# Minibinder design review: phosphonoacetate hydrolase

The target is phosphonoacetate hydrolase, or possibly one domain of it.

Target sequence: MPTVPACPQCGLENTYVDGAMWICADCGFEWSAGDAAADTTVVRDSNGNVLQAGDTVTVIKDLKVKGSSIPLKQGTVIRNIRLVEDDAEHIEGNSEKIKGLVLKTCFLRKA

Starting binder sequence: NGSSEDEEEDREMLWLMRLYLRRTLRALRRGDIRAAINYFRIFMNVFIQFLEERARRAAKKKKQQ

Computed backbone of the complex, before any changes:
Amino acid sequence: MPTVPACPQCGLENTYVDGAMWICADCGFEWSAGDAAADTTVVRDSNGNVLQAGDTVTVIKDLKVKGSSIPLKQGTVIRNIRLVEDDAEHIEGNSEKIKGLVLKTCFLRKA
Amino acid sequence: NGSSEDEEEDREMLWLMRLYLRRTLRALRRGDIRAAINYFRIFMNVFIQFLEERARRAAKKKKQQ
């Protein structure tokens, strides 16, 4: 059995830990190391559903996003989310125009 | 008034700036220039938004005088 997780972005298993982060050697994607930080931090959507790396979420209202000049419309789908190290209130995801946007989970619903 | 709300907003923006700058530096360290540019652009946008919000608050306080 492989001892490393598959990259949530590309799906390849060429991944390794650097500090508290997993890194994909193939595409350069980074996400939280589940076995180092996950014990103390649970990330939940606006309805209390648990969120995990790789999940899909929907924006529940029109949202101004810090770091983007383009707002997210209600109903926008963010796929293959990533968790933020030692943070229970945000996830990281890609919009159509910007990769790596960090969004508050209180504005999201698990698809 | 929205002083407590303004402080929370500032804290969020500063936290995001720190996060995005860290992601930029990490990308540079691994040689991923495209990712570094991406994260640095987001950092700059948050920084500009932070400055604009502070300017907006200053204008609001003058109006109340």

No experiments stand behind the structures or binding outcomes here; all are computed predictions.

## 1. Tyr20Arg

Bearing the Tyr20Arg substitution, the binder is predicted to bind far less strongly than the template, meaning the best design so far, here the starting sequence. Tyr20, on the binder's first helix, hydrogen bonds to the backbone of target Gly100 and Val102 and rests against Val102. The mutant has no reliable modelled position on the target. Arginine can donate hydrogen bonds, but its flexible, charged side chain is probably a poor substitute for a rigid ring against this strand. The template keeps Tyr20.

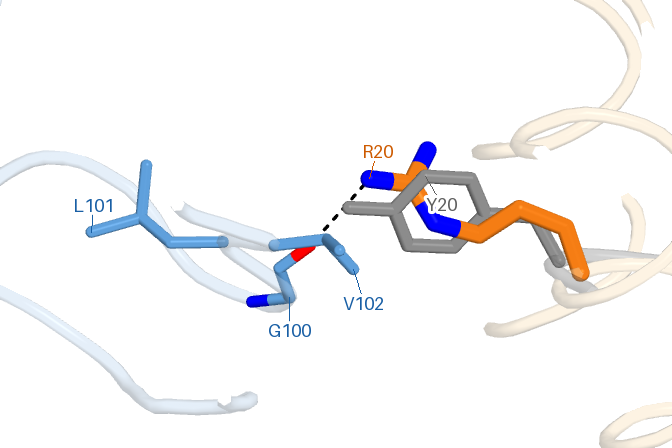
Tyr20Arg beside target Gly100, Leu101 and Val102, with the old side chain gray, the new one orange and target residues blue, as in all close-ups. Only one of the repeated predictions is pictured each time, with dashes for its possible hydrogen bonds; the text counts only contacts that most of the models share.

## 2. Glu12Tyr and Arg22Glu

Under Glu12Tyr and Arg22Glu, predicted affinity drops sharply. Both edits lie on the first helix. Binder Glu12 lies against target Lys66 and Lys104 and hydrogen bonds to His90, while Arg22 has no lasting contact. The mutant cannot be placed with confidence. Removing a carboxylate from beside the lysines is a plausible cause, but the charge reversal at position 22 may also matter. Neither edit is kept.

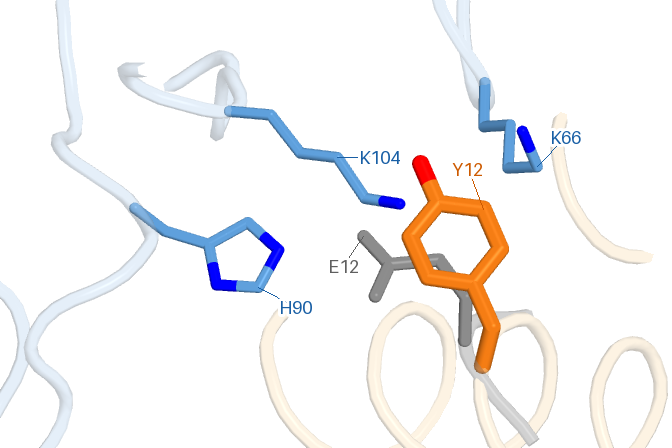
Glu12Tyr, laid onto the earlier design's pose, with target Lys66, His90 and Lys104.

## 3. Tyr39Asp and Gln49Leu

The Tyr39Asp, Gln49Leu mutant is expected to bind much less tightly than the template. On the binder's second helix, Tyr39 hydrogen bonds to target Glu92. Gln49 touches target Lys66 and hydrogen bonds to the backbone of Gly67 and Ser68. No dependable complex emerges after the edits. Aspartate could repel Glu92, and leucine has no side-chain group to bond with the loop, so either might be responsible. Both are dropped.

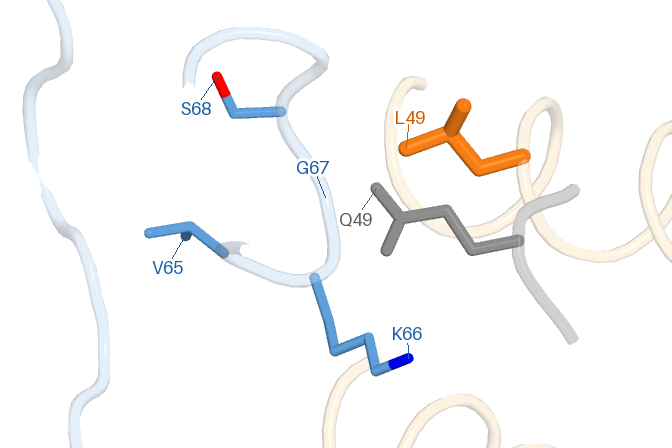
Gln49Leu beside target Val65, Lys66, Gly67 and Ser68.

## 4. Arg23Val

With Arg23Val, the binder's predicted grip on the target is far weaker. Arg23 extends from the first helix to form a salt bridge with target Glu92, and the mutant has no credible bound arrangement. Valine is short and favors helices less than arginine does, so it probably gives up the bridge without reaching anything in exchange. The template is unchanged.

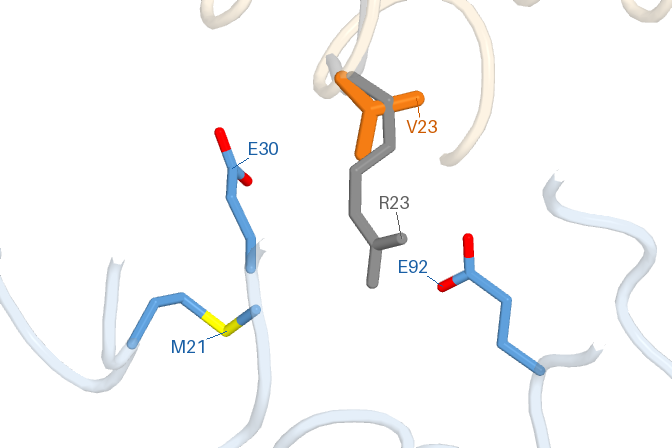
Arg23Val, laid onto the earlier design's pose, with target Met21, Glu30 and Glu92.

## 5. Met13Asn and Asn38Glu

Under Met13Asn and Asn38Glu, computed affinity falls steeply. Binder Met13, on the first helix, leans on target Lys66, and Asn38, on the second, hydrogen bonds to the backbone of target Lys99. The mutant's placement is uncertain. Glutamate lacks the amide's ability to donate a hydrogen bond, and asparagine is shorter and more polar than methionine, but their effects cannot be separated here. Neither is carried forward.

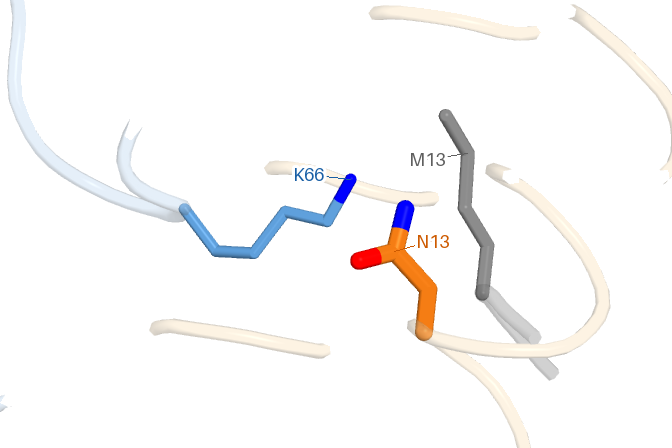
Met13Asn beside target Lys66.

## 6. Tyr20Asp and Asn38Gln

The mutant combining Tyr20Asp and Asn38Gln is predicted to bind far less tightly than the template. Both original residues bond to the target backbone, Tyr20 at Gly100 and Val102 and Asn38 at Lys99, and without them no trustworthy complex forms. Losing the ring is a likely contributor, given Tyr20Arg. Glutamine retains the amide but lengthens its reach, with an effect that remains unknown. Both edits are discarded.

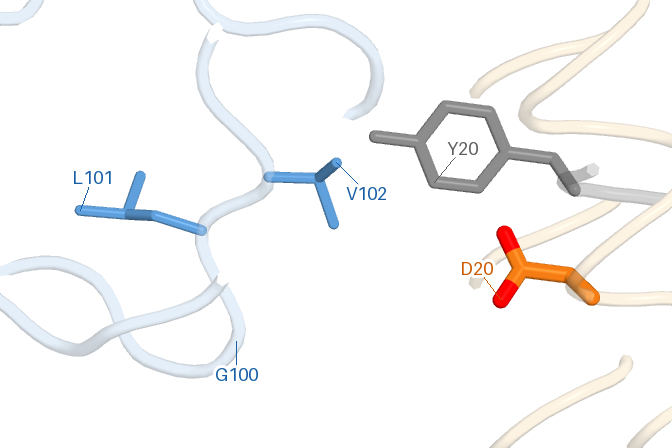
Tyr20Asp beside target Gly100, Leu101 and Val102.

## 7. Arg30Ala

Bearing Arg30Ala, the binder is predicted to bind more strongly. Binder Arg30, on the first helix, forms a salt bridge with target Glu30, whereas alanine makes no sustained contact. The bridge from binder Arg26 to the same glutamate also disappears. Meanwhile, binder Leu19 gains contact with target Val84, and Tyr39 settles against Glu92. One reading is that releasing Glu30 lets the helices seat better elsewhere. Ala30 enters the template.

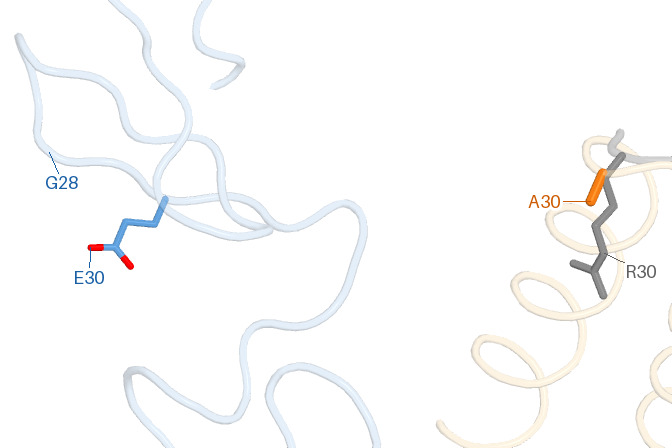
Arg30Ala with target Gly28 and Glu30.

## 8. Arg23Trp

Under Arg23Trp, predicted affinity goes up. In the current template, Arg23 forms salt bridges with target Glu85 and Glu92. Tryptophan instead lies across target Val84, Glu92 and Val102. Binder Arg26 picks up a bridge to Glu85, while Glu12 loses touch with target Lys104.

Taken with Arg23Val, this suggests that position 23 needs reach more than charge. The broad indole can cover the target's valines and the nonpolar part of Glu92, which a short side chain probably cannot. Trp23 is kept.

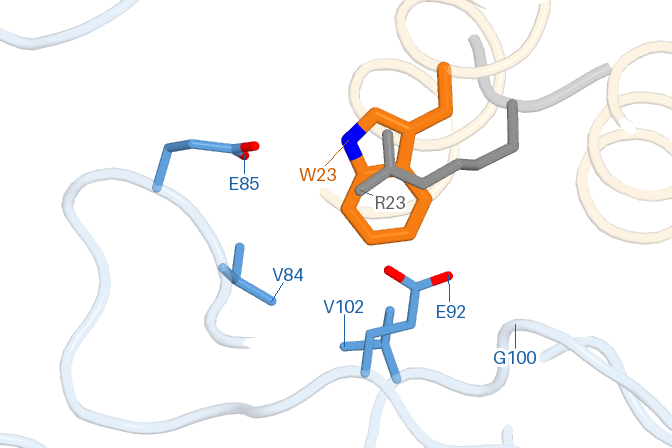
Arg23Trp with target Val84, Glu85, Glu92, Gly100 and Val102.

## 9. Asn45Thr

The Asn45Thr mutant is expected to bind about as tightly as the template. Asn45, on the second helix, sits against target Gly67 and hydrogen bonds to its backbone. Threonine preserves the close contact but loses the bond, which therefore seems to add little on balance. The template retains Asn45.

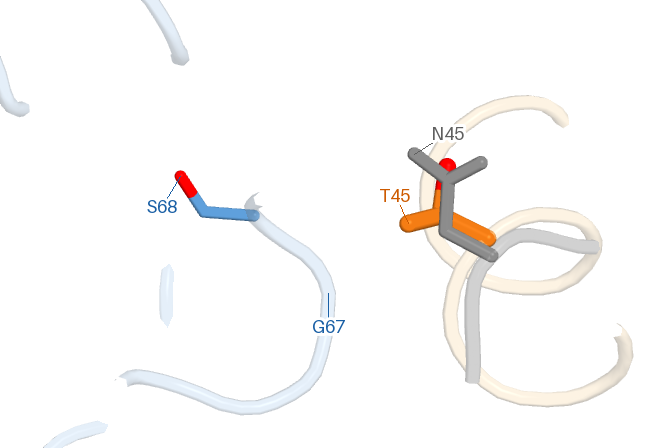
Asn45Thr beside target Gly67 and Ser68.

## 10. Ile42His

With Ile42His, the binder's modelled binding strength is essentially unchanged. Ile42, on the second helix, now touches target Gly67 and Gly100. Histidine stays against Gly100 and exchanges the Gly67 contact for a hydrogen bond to the backbone of Lys99. The trade appears roughly even, and Ile42 stays.

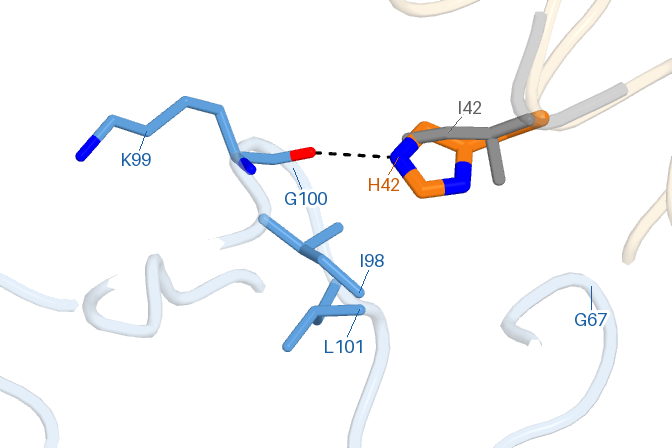
Ile42His with target Gly67, Ile98, Lys99, Gly100 and Leu101.

## 11. Trp15Asn

Under Trp15Asn, predicted affinity goes down by a wide margin. Trp15, on the first helix, spreads over target Val84, Asp87, His90 and Val102. With asparagine, the binder finds no convincing position. A small polar amide cannot cover the same surface, so the indole is probably a main anchor. The template keeps it.

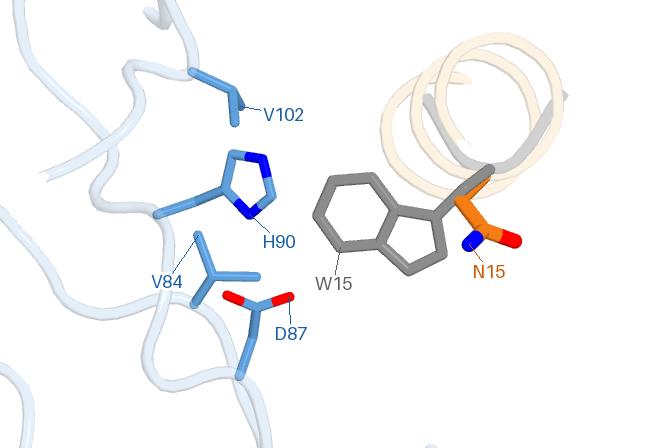
Trp15Asn, laid onto the earlier design's pose, with target Val84, Asp87, His90 and Val102.

## 12. Leu16Phe and Arg29Phe

The Leu16Phe, Arg29Phe mutant is predicted to bind less tightly than the template. Both sites are on the first helix. Phe16 touches target Lys66 and Val102 just as leucine does, and neither residue at position 29 holds a contact. The contacts thus leave the loss unexplained. Crowding at 16 or an exposed ring at 29 could contribute, and neither edit is adopted.

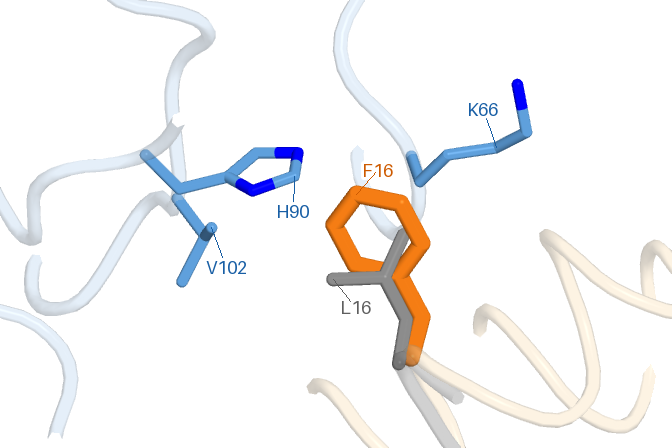
Leu16Phe with target Lys66, His90 and Val102.

## 13. Gly2Pro and Met13Ser

Bearing Gly2Pro and Met13Ser, the binder is predicted to bind more strongly. Position 2, at the start of the first helix, has no persistent target contact before or after. Met13 rests on target Lys66, whereas serine only grazes it, and binder Val46 on the second helix now meets that lysine. A smaller residue 13 may let Lys66 settle toward Val46, or proline may steady the start of the helix. The gain belongs to the pair, and both join the template.

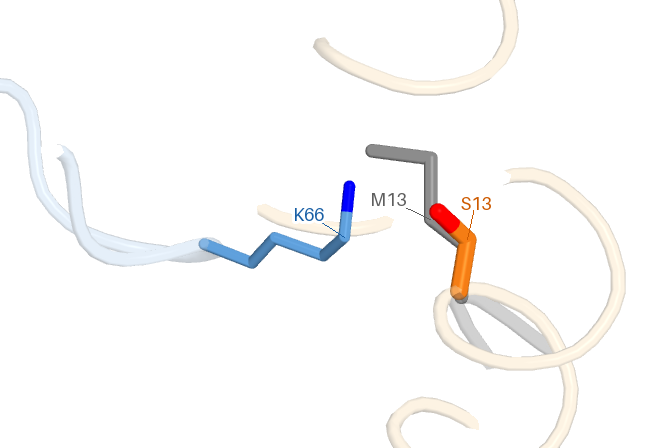
Met13Ser beside target Lys66.

## 14. Ser13Asn

Under Ser13Asn, computed affinity goes down. Asparagine both touches target Lys66 and hydrogen bonds to it, where serine hardly reaches. However, binder Glu12 loses its Lys66 contact and its bond to target His90, forming a salt bridge with Lys104 instead. Binder Gln49 also loses its bond to the Ser68 backbone. The new hydrogen bond seems to come at the expense of more useful neighboring interactions. Asn13 may therefore have contributed to the loss in mutant 5 as well. Ser13 remains.

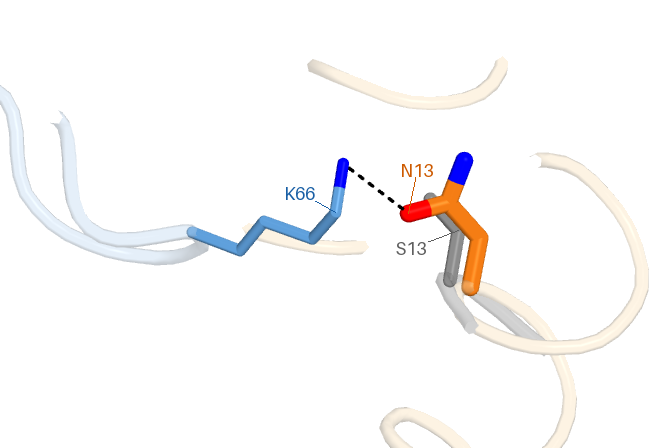
Ser13Asn beside target Lys66.

## 15. Tyr20Val

The Tyr20Val mutant is expected to bind far less tightly than the template. Tyr20 still bonds to the backbone of target Gly100 and Val102 and lies against Val102, and valine leaves the complex poorly defined. Positive, negative and small nonpolar replacements have all fared badly, although aspartate came with a second edit. The site probably needs tyrosine's combination of a flat ring and a polar tip. Tyr20 is retained.

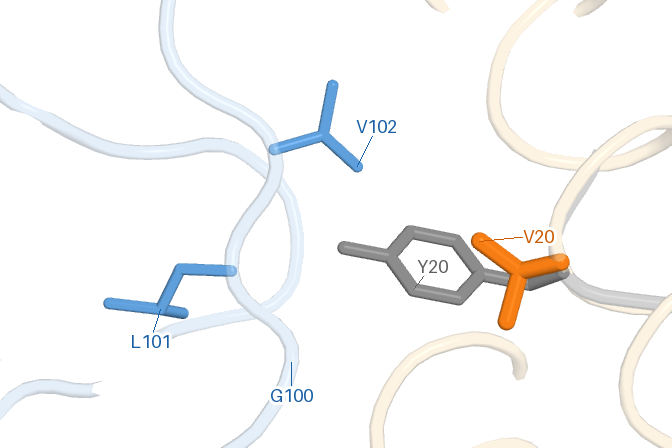
Tyr20Val, laid onto the earlier design's pose, with target Gly100, Leu101 and Val102.

## 16. Arg22Lys and Lys62Ala

Carrying Arg22Lys and Lys62Ala, the binder is predicted to bind with about the same strength. On the first helix, arginine and lysine at position 22 both just brush target Glu85. Position 62, near the end of the second helix, has no regular contact with either side chain. A conservative swap and a change away from the interface plausibly disturb little. Neither is kept.

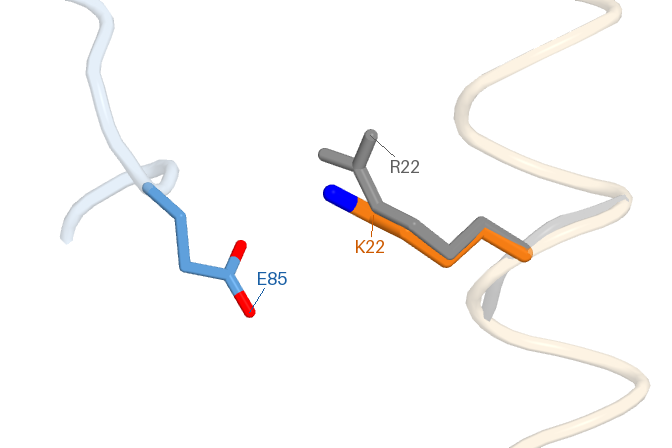
Arg22Lys beside target Glu85.

## What the predictions favor

The best design is the mutant from trial 13, carrying Gly2Pro, Met13Ser, Arg23Trp and Arg30Ala. It is predicted to bind far more strongly than the starting design, with a confidently modelled interface.

Final binder sequence: NPSSEDEEEDRESLWLMRLYLRWTLRALRAGDIRAAINYFRIFMNVFIQFLEERARRAAKKKKQQ

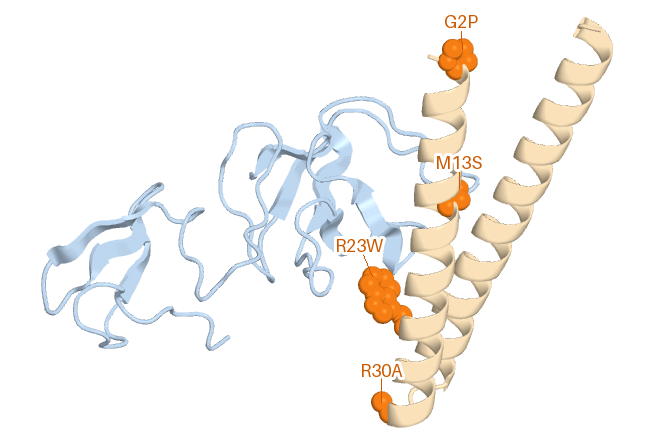
The whole final complex, with the target pale blue, the binder pale orange and side chains that differ from the start shown as orange spheres.

The predictions favor large aromatic side chains on the first helix, covering the target surface around Val84 and Val102. Binder Trp15, Tyr20 and Trp23 have the clearest support, with Tyr20 also bonding to the target backbone. Leu16 and Leu19 fill in alongside them.

Around target Lys66, the preferred design has acidic Glu9 and Glu12, nonpolar Leu16 and Val46, and a small serine at 13. Binder Glu12 also bonds to target His90. The second helix supplies polar partners: Asn38 for the Lys99 backbone, Tyr39 for Glu92, and Asn45 and Gln49 for the loop at Gly67 and Ser68. Positions 42 and 45 tolerate histidine and threonine, respectively. Evidence for positions 12, 16, 38, 39 and 49 is less direct, because they change only in paired edits.

The predictions argue against short side chains at 15, 20 or 23, arginine at 20 and asparagine at 13. They also give no reason to preserve salt bridges to target Glu30 or Glu92: this target appears to prefer broad coverage of its valines, with the surrounding hydrogen bonds left in place.